# Designing a Three-Helix Binder for the Ig-like Domain of Protein Turtle Homolog B

The target is an Ig-like domain of human protein turtle homolog B:
PTFTETPPQYIEAKEGGSITMTCTAFGNPKPIVTWLKEGTLLGASGKYQVSDGSLTVTSVSREDRGAYTCRAYSIQGEAVHTTHLLVQ

The binder is a 92-residue minibinder, and this is the sequence it starts from:
LFAELIEMIREMLRQRIRRFPDPEMRAFAEQILEQFLEQVAEEAERRRGGGELSEEDIRELKEEFLGLIRRVLREEPELYEAFMRVIEEVLA

Computed backbone of the complex, before any changes:
């Protein structure tokens, strides 16, 4: 699979705000997309909203800084993209 | 019919997922389940070729999709085990 949309290498969010990062994956069959923060798989929670390749980090704090990786998987292979979240 | 097998997999996995104590893990598992089954259905349809899938087609799909879910759930062995067991039982 390939990504047709990815976040920039660096993305900024204000402390207390929300930020959405989107990885749109293309392939046949349609790829599975997962998100990781520094190697830890992310699921939907109060902190994270995950839907259709998008990850939203809510109530951003300095602890949310770091590398966020999206991965796309299919029987044809996989693709990886990492974005760094900067908090101000 | 293969669509019925997919629905059996979906229901059996949802029941196993419900028993996981961590709500974040359950949410993740549900998202993976739906994306996974969509991929299985798309590939099965591609191979059907105007008829029914052969037993060899089903065996090949099973092997390929077990490999896929192993890669996706590399860091979640309990969840992988749940997927693997249901897939093995339904597509045996």

All structures and binding effects described here are computed predictions; none has been measured.

What does the site offer? Its greasy part includes target residues I32, L41, Y73 and I75, with P29 at one end and the loop G43 to S45 at another. There is charge too: K30 and R71 are positive, E78 is negative. The backbone also offers hydrogen-bonding groups.

The binder answers mainly with helices 2 and 3. From helix 2, F28 packs on target T34 and L41, F36 on I32, and Q39 on P29 and S74. From helix 3, F65 packs on I75, L68 and V72 cover the Y73 region, and binder R71 forms a salt bridge with target E78.

Each design below changes one or two binder residues of the reference, the best design so far. A design predicted to bind better becomes the new reference; otherwise the reference stays.

## Helix 2, from the proline loop to L41

What happens if a polar side chain in the middle of helix 2 becomes a greasy one? The design combines Q to M at position 39 with R to F at position 46. Q39 packs on target P29 and S74, and its side chain hydrogen-bonds to the backbone of K30, Y73 and I75. R46 only brushes N28 and P29.

The predicted effect is negative, and the reference stays. M39 packs on P29, P31, I32 and S74, but the three hydrogen bonds are gone, while F46 has no lasting contact. Methionine's side chain cannot replace the amide's hydrogen bonds, which probably contributes, though the two substitutions are not separated.

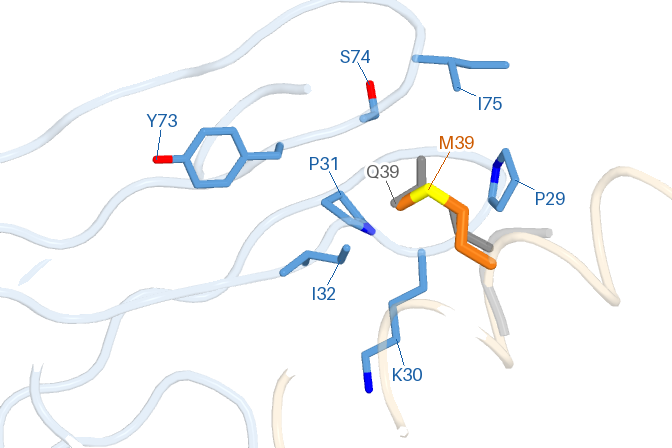
Close-up of Q to M at position 39, with the old side chain gray, the new one orange, and target residues P29, K30, P31, I32, Y73, S74 and I75 blue. Each close-up shows one of several predicted models, with close polar atoms joined by dashes; the description keeps to bonds found in a majority of the models.

Can the L41 patch accept a small polar residue? Here F becomes N at position 28, together with R to I at position 46. F28 packs on target T34 and L41; R46 has the same slight contact with N28 and P29 as before.

This design is predicted to weaken binding by a large margin, so the reference is unchanged. The model gives no trustworthy placement for either new side chain. Asparagine is smaller and more polar than phenylalanine, a likely poor match for a greasy patch, but I46 may share the blame.

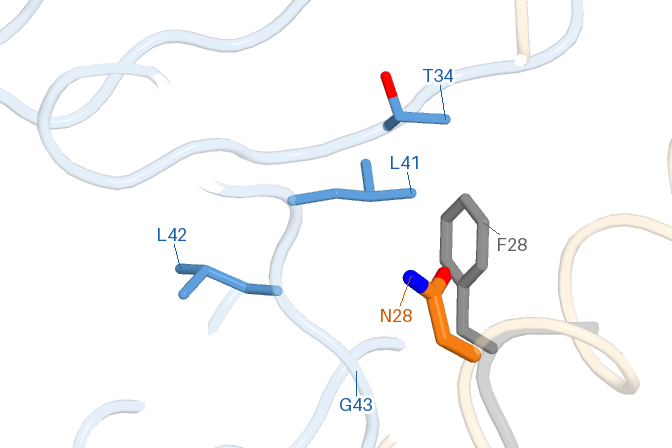
Close-up of F to N at position 28, with target residues T34, L41, L42 and G43.

## Where V72 and Q31 meet the strands

Does one extra carbon matter on helix 3? The substitution is V to I at position 72, where valine packs on target I32 and Y73.

It is expected to reduce affinity, and V72 remains in the reference. I72 still packs on both residues, yet two neighbors lose contacts: binder F36 no longer packs on I32, and binder R71 no longer packs on Y73. The larger side chain may be crowding them.

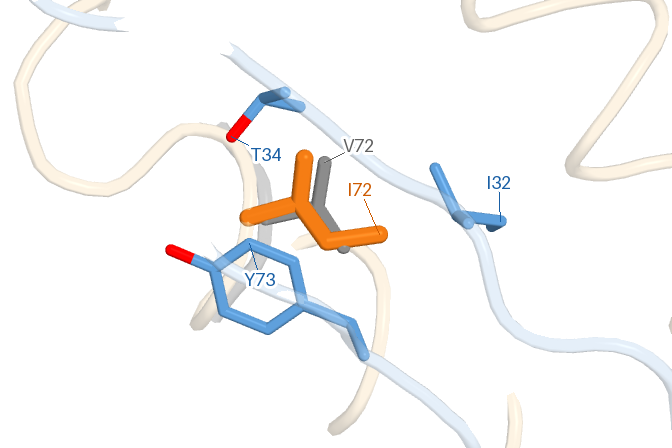
Close-up of V to I at position 72, with target residues I32, T34 and Y73.

What if charge enters at two places at once? Q becomes D at position 31 and V becomes K at position 72. Q31 packs on target V50 and its side chain hydrogen-bonds to that residue's backbone; V72 packs on I32 and Y73.

The predicted loss of affinity is large, and the reference holds. Neither new residue has a placement worth interpreting. A charged lysine probably suits the greasy surface at I32 poorly, but this pair cannot show how much D31 adds to the damage.

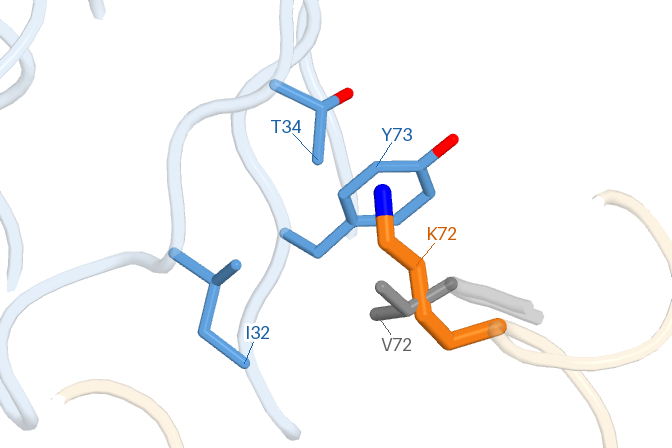
Close-up of V to K at position 72, the variant laid onto the earlier design's pose, with target residues I32, T34 and Y73.

And if position 31 stays neutral but becomes shorter? The design is Q to N at position 31 alone, which puts the contact with target V50 and the hydrogen bond to its backbone at stake.

It is predicted to strengthen binding, so N31 enters the reference. Curiously, N31 makes only a glancing contact with target V33, and the hydrogen bond is lost. The contacts do not explain the gain.

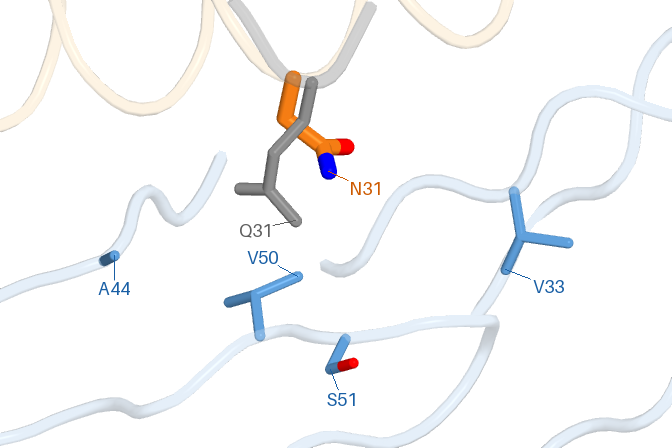
Close-up of Q to N at position 31, with target residues V33, A44, V50 and S51.

## The L41 to A44 loop, and contacts at I75 and K30

Could a ring that also forms hydrogen bonds serve at position 28? F becomes H there, and E becomes M at position 76. In the current reference, F28 packs on target T34, L41 and L42, while E76 packs on L41.

The design is expected to reduce affinity sharply; the reference stays. H28 does hydrogen-bond to the backbone of L41 and L42, and it packs on L41, L42 and G43, but it loses T34. M76 keeps its place on L41. Histidine's greater polarity may cost more here than its new hydrogen bonds return, although M76 cannot be ruled out as a cause.

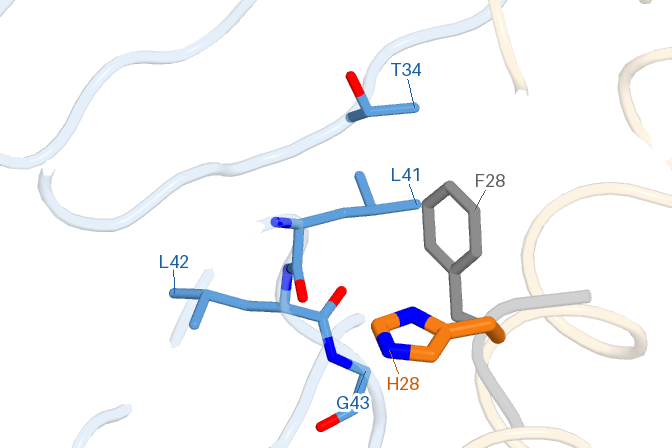
Close-up of F to H at position 28, with target residues T34, L41, L42 and G43.

Must position 28 be aromatic at all? F to I is the only substitution this time, set against the same contacts with T34, L41 and L42.

The predicted effect is close to neutral, and F28 is kept. I28 still packs on L41 and L42. Around it, binder A27 gains G43, binder I32 gains T34 and L68 gains target I32, while V72 loses I32 and E76 loses L41. Isoleucine is greasy too, which may be why it substitutes so well.

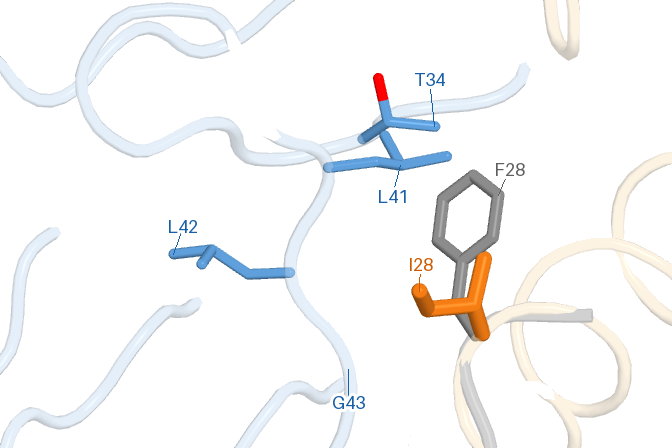
Close-up of F to I at position 28, with target residues T34, L41, L42 and G43.

Does the same exchange work on helix 3? F becomes I at position 65, where phenylalanine packs on target I75.

Here the design is predicted to weaken binding severely, and F65 stays. The model offers no reliable position for I65. Isoleucine lacks the broad, flat ring of phenylalanine, and that ring may be what covers I75.

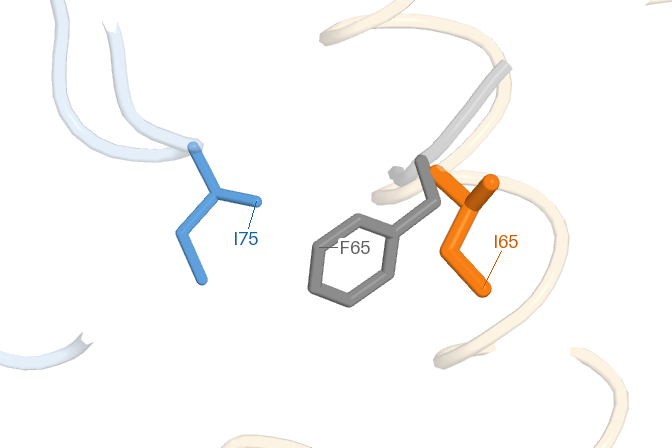
Close-up of F to I at position 65, with target residue I75.

Would a small hydroxyl help beside A44? The substitution is A to S at position 27, where alanine packs on target A44.

Predicted affinity hardly moves, and A27 is retained. S27 keeps the packing and adds a hydrogen bond to the backbone of A44. Serine is nearly as small as alanine, so it probably fits without disturbance, but the extra bond brings no predicted gain.

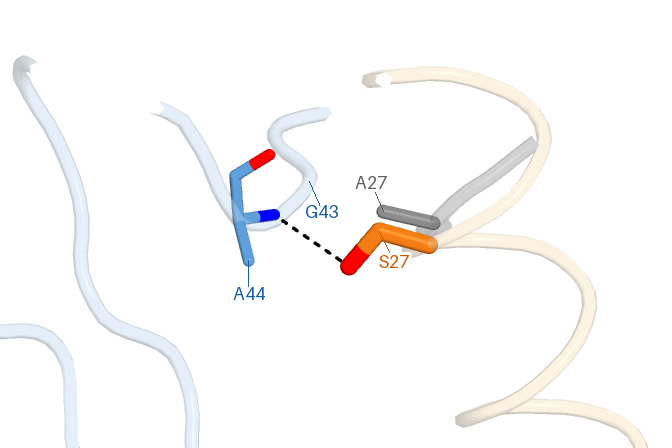
Close-up of A to S at position 27, with target residues G43 and A44.

How much does a charge pair at the edge contribute? E becomes L at position 38, where glutamate forms a salt bridge with target K30.

The predicted effect is negative, so E38 remains. L38 has only a faint contact with K30, and a new hydrogen bond between binder E24 and target S45 does not rescue the design. Leucine cannot pair with a positive charge, the likeliest reason for the loss.

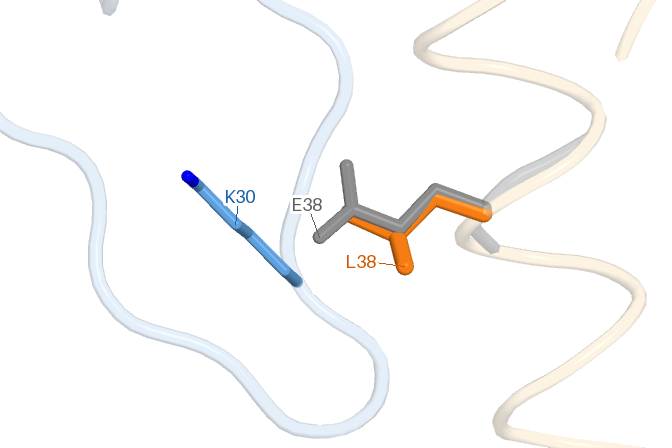
Close-up of E to L at position 38, with target residue K30.

## Helix 3 and the loop that follows it

Can a salt bridge be given up in the loop after helix 3? E becomes Q at position 75, with E to D at position 64. E75 pairs with target R71, while E64 lies at the margin of I75.

The pair is predicted to strengthen binding, and both substitutions join the reference. Q75 now hydrogen-bonds to the backbone of target G39, and D64 stays marginal. The new hydrogen bond may offset the lost salt bridge, but the source of the net gain is not isolated.

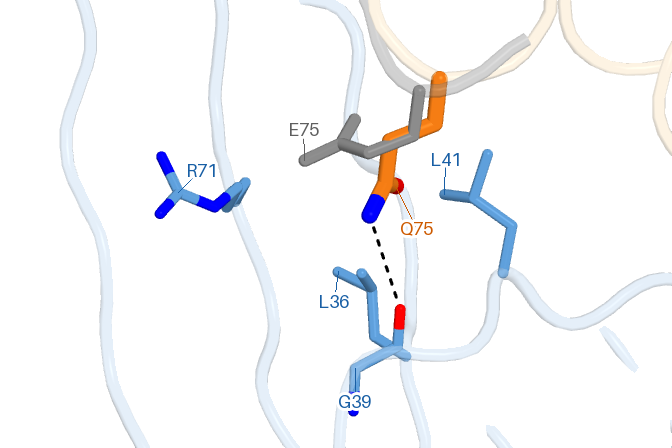
Close-up of E to Q at position 75, with target residues L36, G39, L41 and R71.

What if helix 3 turns greasier at two adjacent positions? R becomes I at position 71 and V becomes F at position 72. Binder R71 packs on target Y73, hydrogen-bonds to the backbone of S74 and forms a salt bridge with E78; V72 packs on I32 and Y73.

A steep loss of affinity is predicted, and the reference does not change. No dependable pose emerges for either residue. I71 cannot pair with E78, and F72 is much bulkier than valine; either could matter.

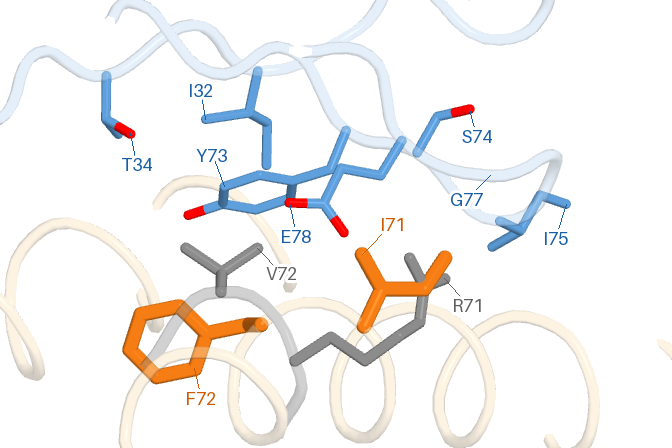
Close-up of R to I at position 71 and V to F at position 72, with target residues I32, T34, Y73, S74, I75, G77 and E78.

Does F to I at position 28 behave differently now that Q75 is present? In this reference, F28 packs on target T34 and L41.

Once more the design is predicted to bind about as well as the reference, which keeps F28. I28 packs on L41 and L42; binder A27 gains G43 and binder I32 gains T34. In exchange, E24 loses S45, V72 loses I32 and Q75 loses its hydrogen bond to G39. A greasy side chain again appears sufficient.

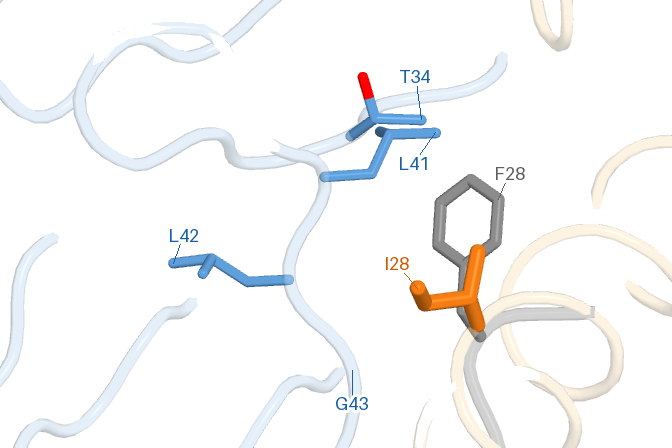
Close-up of F to I at position 28 in the later reference, with target residues T34, L41, L42 and G43.

Could larger greasy residues fill both ends of this region? A becomes M at position 27, against target A44, and Q becomes I at position 75, where glutamine hydrogen-bonds to the backbone of G39.

The design is expected to reduce affinity greatly, so neither is carried forward. M27 finds no stable partner. I75 packs on target T40 and L41 but gives up the hydrogen bond, while F36 loses I32 and binder R71 loses its salt bridge with E78. Methionine may simply be too large beside A44, though I75 changes at the same time.

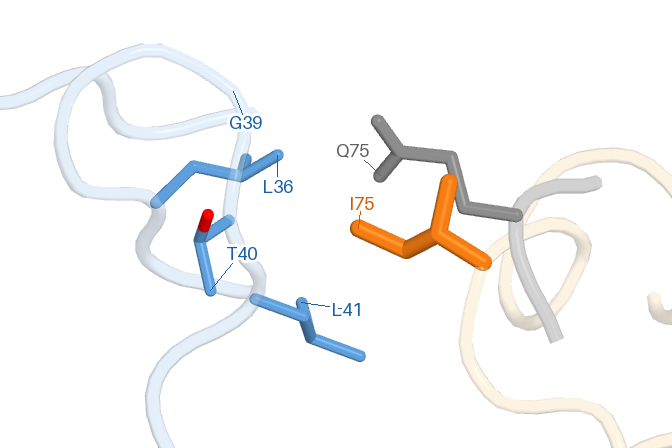
Close-up of Q to I at position 75, with target residues L36, G39, T40 and L41.

## The edges of helix 2

Can residues with little or no contact still matter? I becomes V at position 32 and E becomes R at position 34. Binder I32 lightly touches target I32 and T34; E34 has no steady contact.

The predicted effect is positive, and both substitutions are carried forward. V32 barely reaches T34, and R34 still contacts nothing consistently. Elsewhere F28 gains L42 and Q75 gains L41, but the contacts do not show which substitution helps, or why.

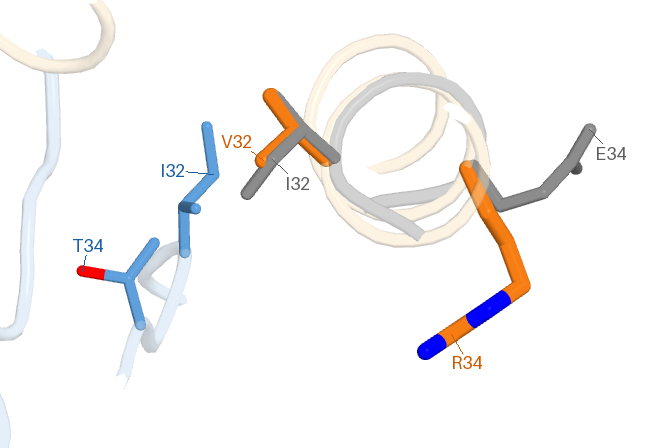
Close-up of I to V at position 32 and E to R at position 34, with target residues I32 and T34.

Would a long, charged side chain at position 31 do more than N31? N becomes R there, and F becomes Y at position 65. N31 makes slight contact with target V33 and V50; F65 packs on I75.

This design is predicted to weaken binding, and the reference stands. Yet R31 hydrogen-bonds to the backbone of V50 and S51, packs on both and forms a salt bridge with D52, while Y65 still packs on I75. Losses elsewhere may outweigh these gains: L68 leaves I75, binder R71 leaves E78 and Q75 leaves L41.

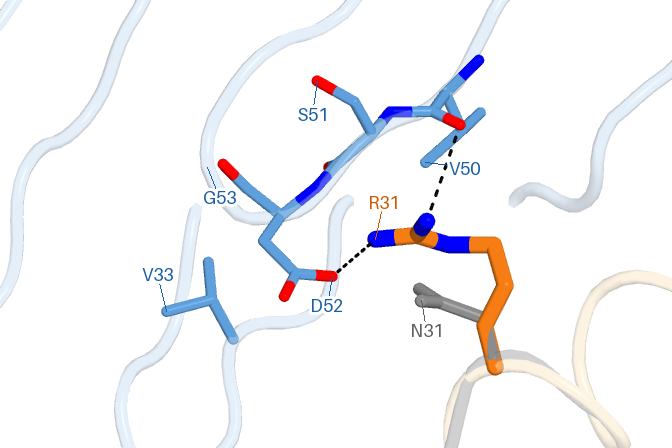
Close-up of N to R at position 31, with target residues V33, V50, S51, D52 and G53.

What does reversing a charge do near I75? R becomes D at position 47, where arginine has only a passing contact with that target residue.

The predicted drop in affinity is large, and R47 stays. D47 makes no lasting contact, and Q75 loses its packing on L41. These small changes do not account for so large an effect.

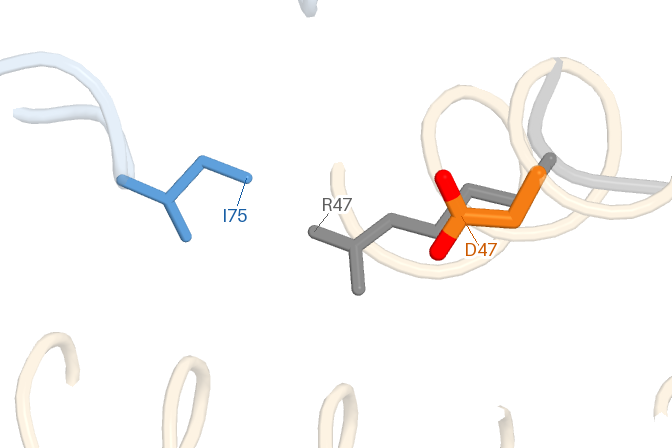
Close-up of R to D at position 47, with target residue I75.

Is the negative charge of E42 needed beside the proline loop? E becomes Q at position 42 and also at position 11. E42 packs on target P29 and hydrogen-bonds to the backbone of K30; E11 touches nothing steadily.

Predicted affinity is essentially unchanged, and the reference is kept. Q42 preserves both the packing and the hydrogen bond, and Q11 remains without contacts. A neutral amide can evidently make the same modelled contacts, which may be why little changes.

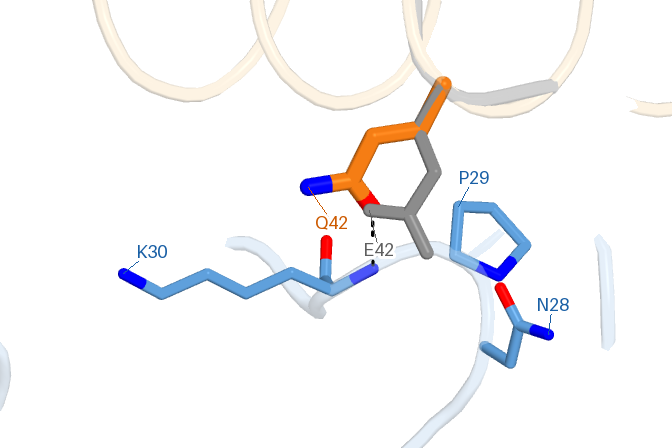
Close-up of E to Q at position 42, with target residues N28, P29 and K30.

## The whole interface

The best design overall carries N31, V32, R34, D64 and Q75, and is predicted to bind far better than the start:
LFAELIEMIREMLRQRIRRFPDPEMRAFAENVLRQFLEQVAEEAERRRGGGELSEEDIRELKEDFLGLIRRVLRQEPELYEAFMRVIEEVLA

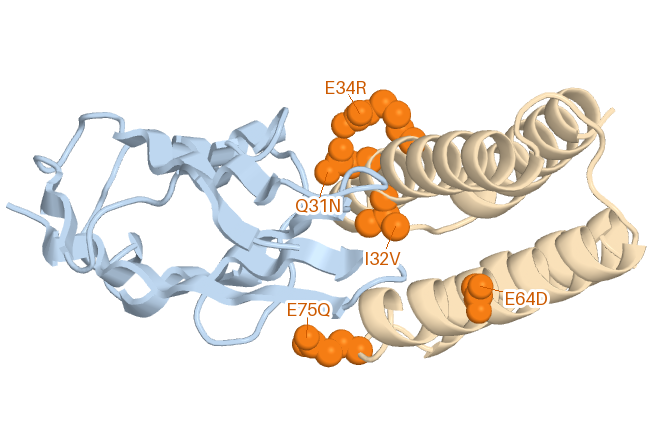
The whole final complex, with the target pale blue, the binder pale orange, and the side chains that differ from the start shown as orange spheres.

What, then, does this target want from a binder? At its greasy center, the predictions favor a hydrophobic residue at position 28, where F and I serve about equally and both designs with polar replacements fare badly. They favor F at 65 over I, and compact V at 72 over I. Charge or extra bulk at 72 is best avoided, although K and F were tried only alongside other changes.

Around that center, the predictions favor polar side chains with definite partners: E38 for target K30, and probably Q39 for the nearby backbone and binder R71 for target E78, though those last two were changed only in pairs. At 42, E and Q look interchangeable. Beside A44, position 27 appears to want a small residue, A or S.

At 31, N is favored over Q, and R's added contacts came with a weaker prediction. Q75 belongs to a favorable pair, as do V32 and R34, so their separate merits remain open. R47 seems worth keeping despite its meager contact. More contacts, then, do not guarantee a better prediction: a new side chain must also leave its neighbors' contacts in place.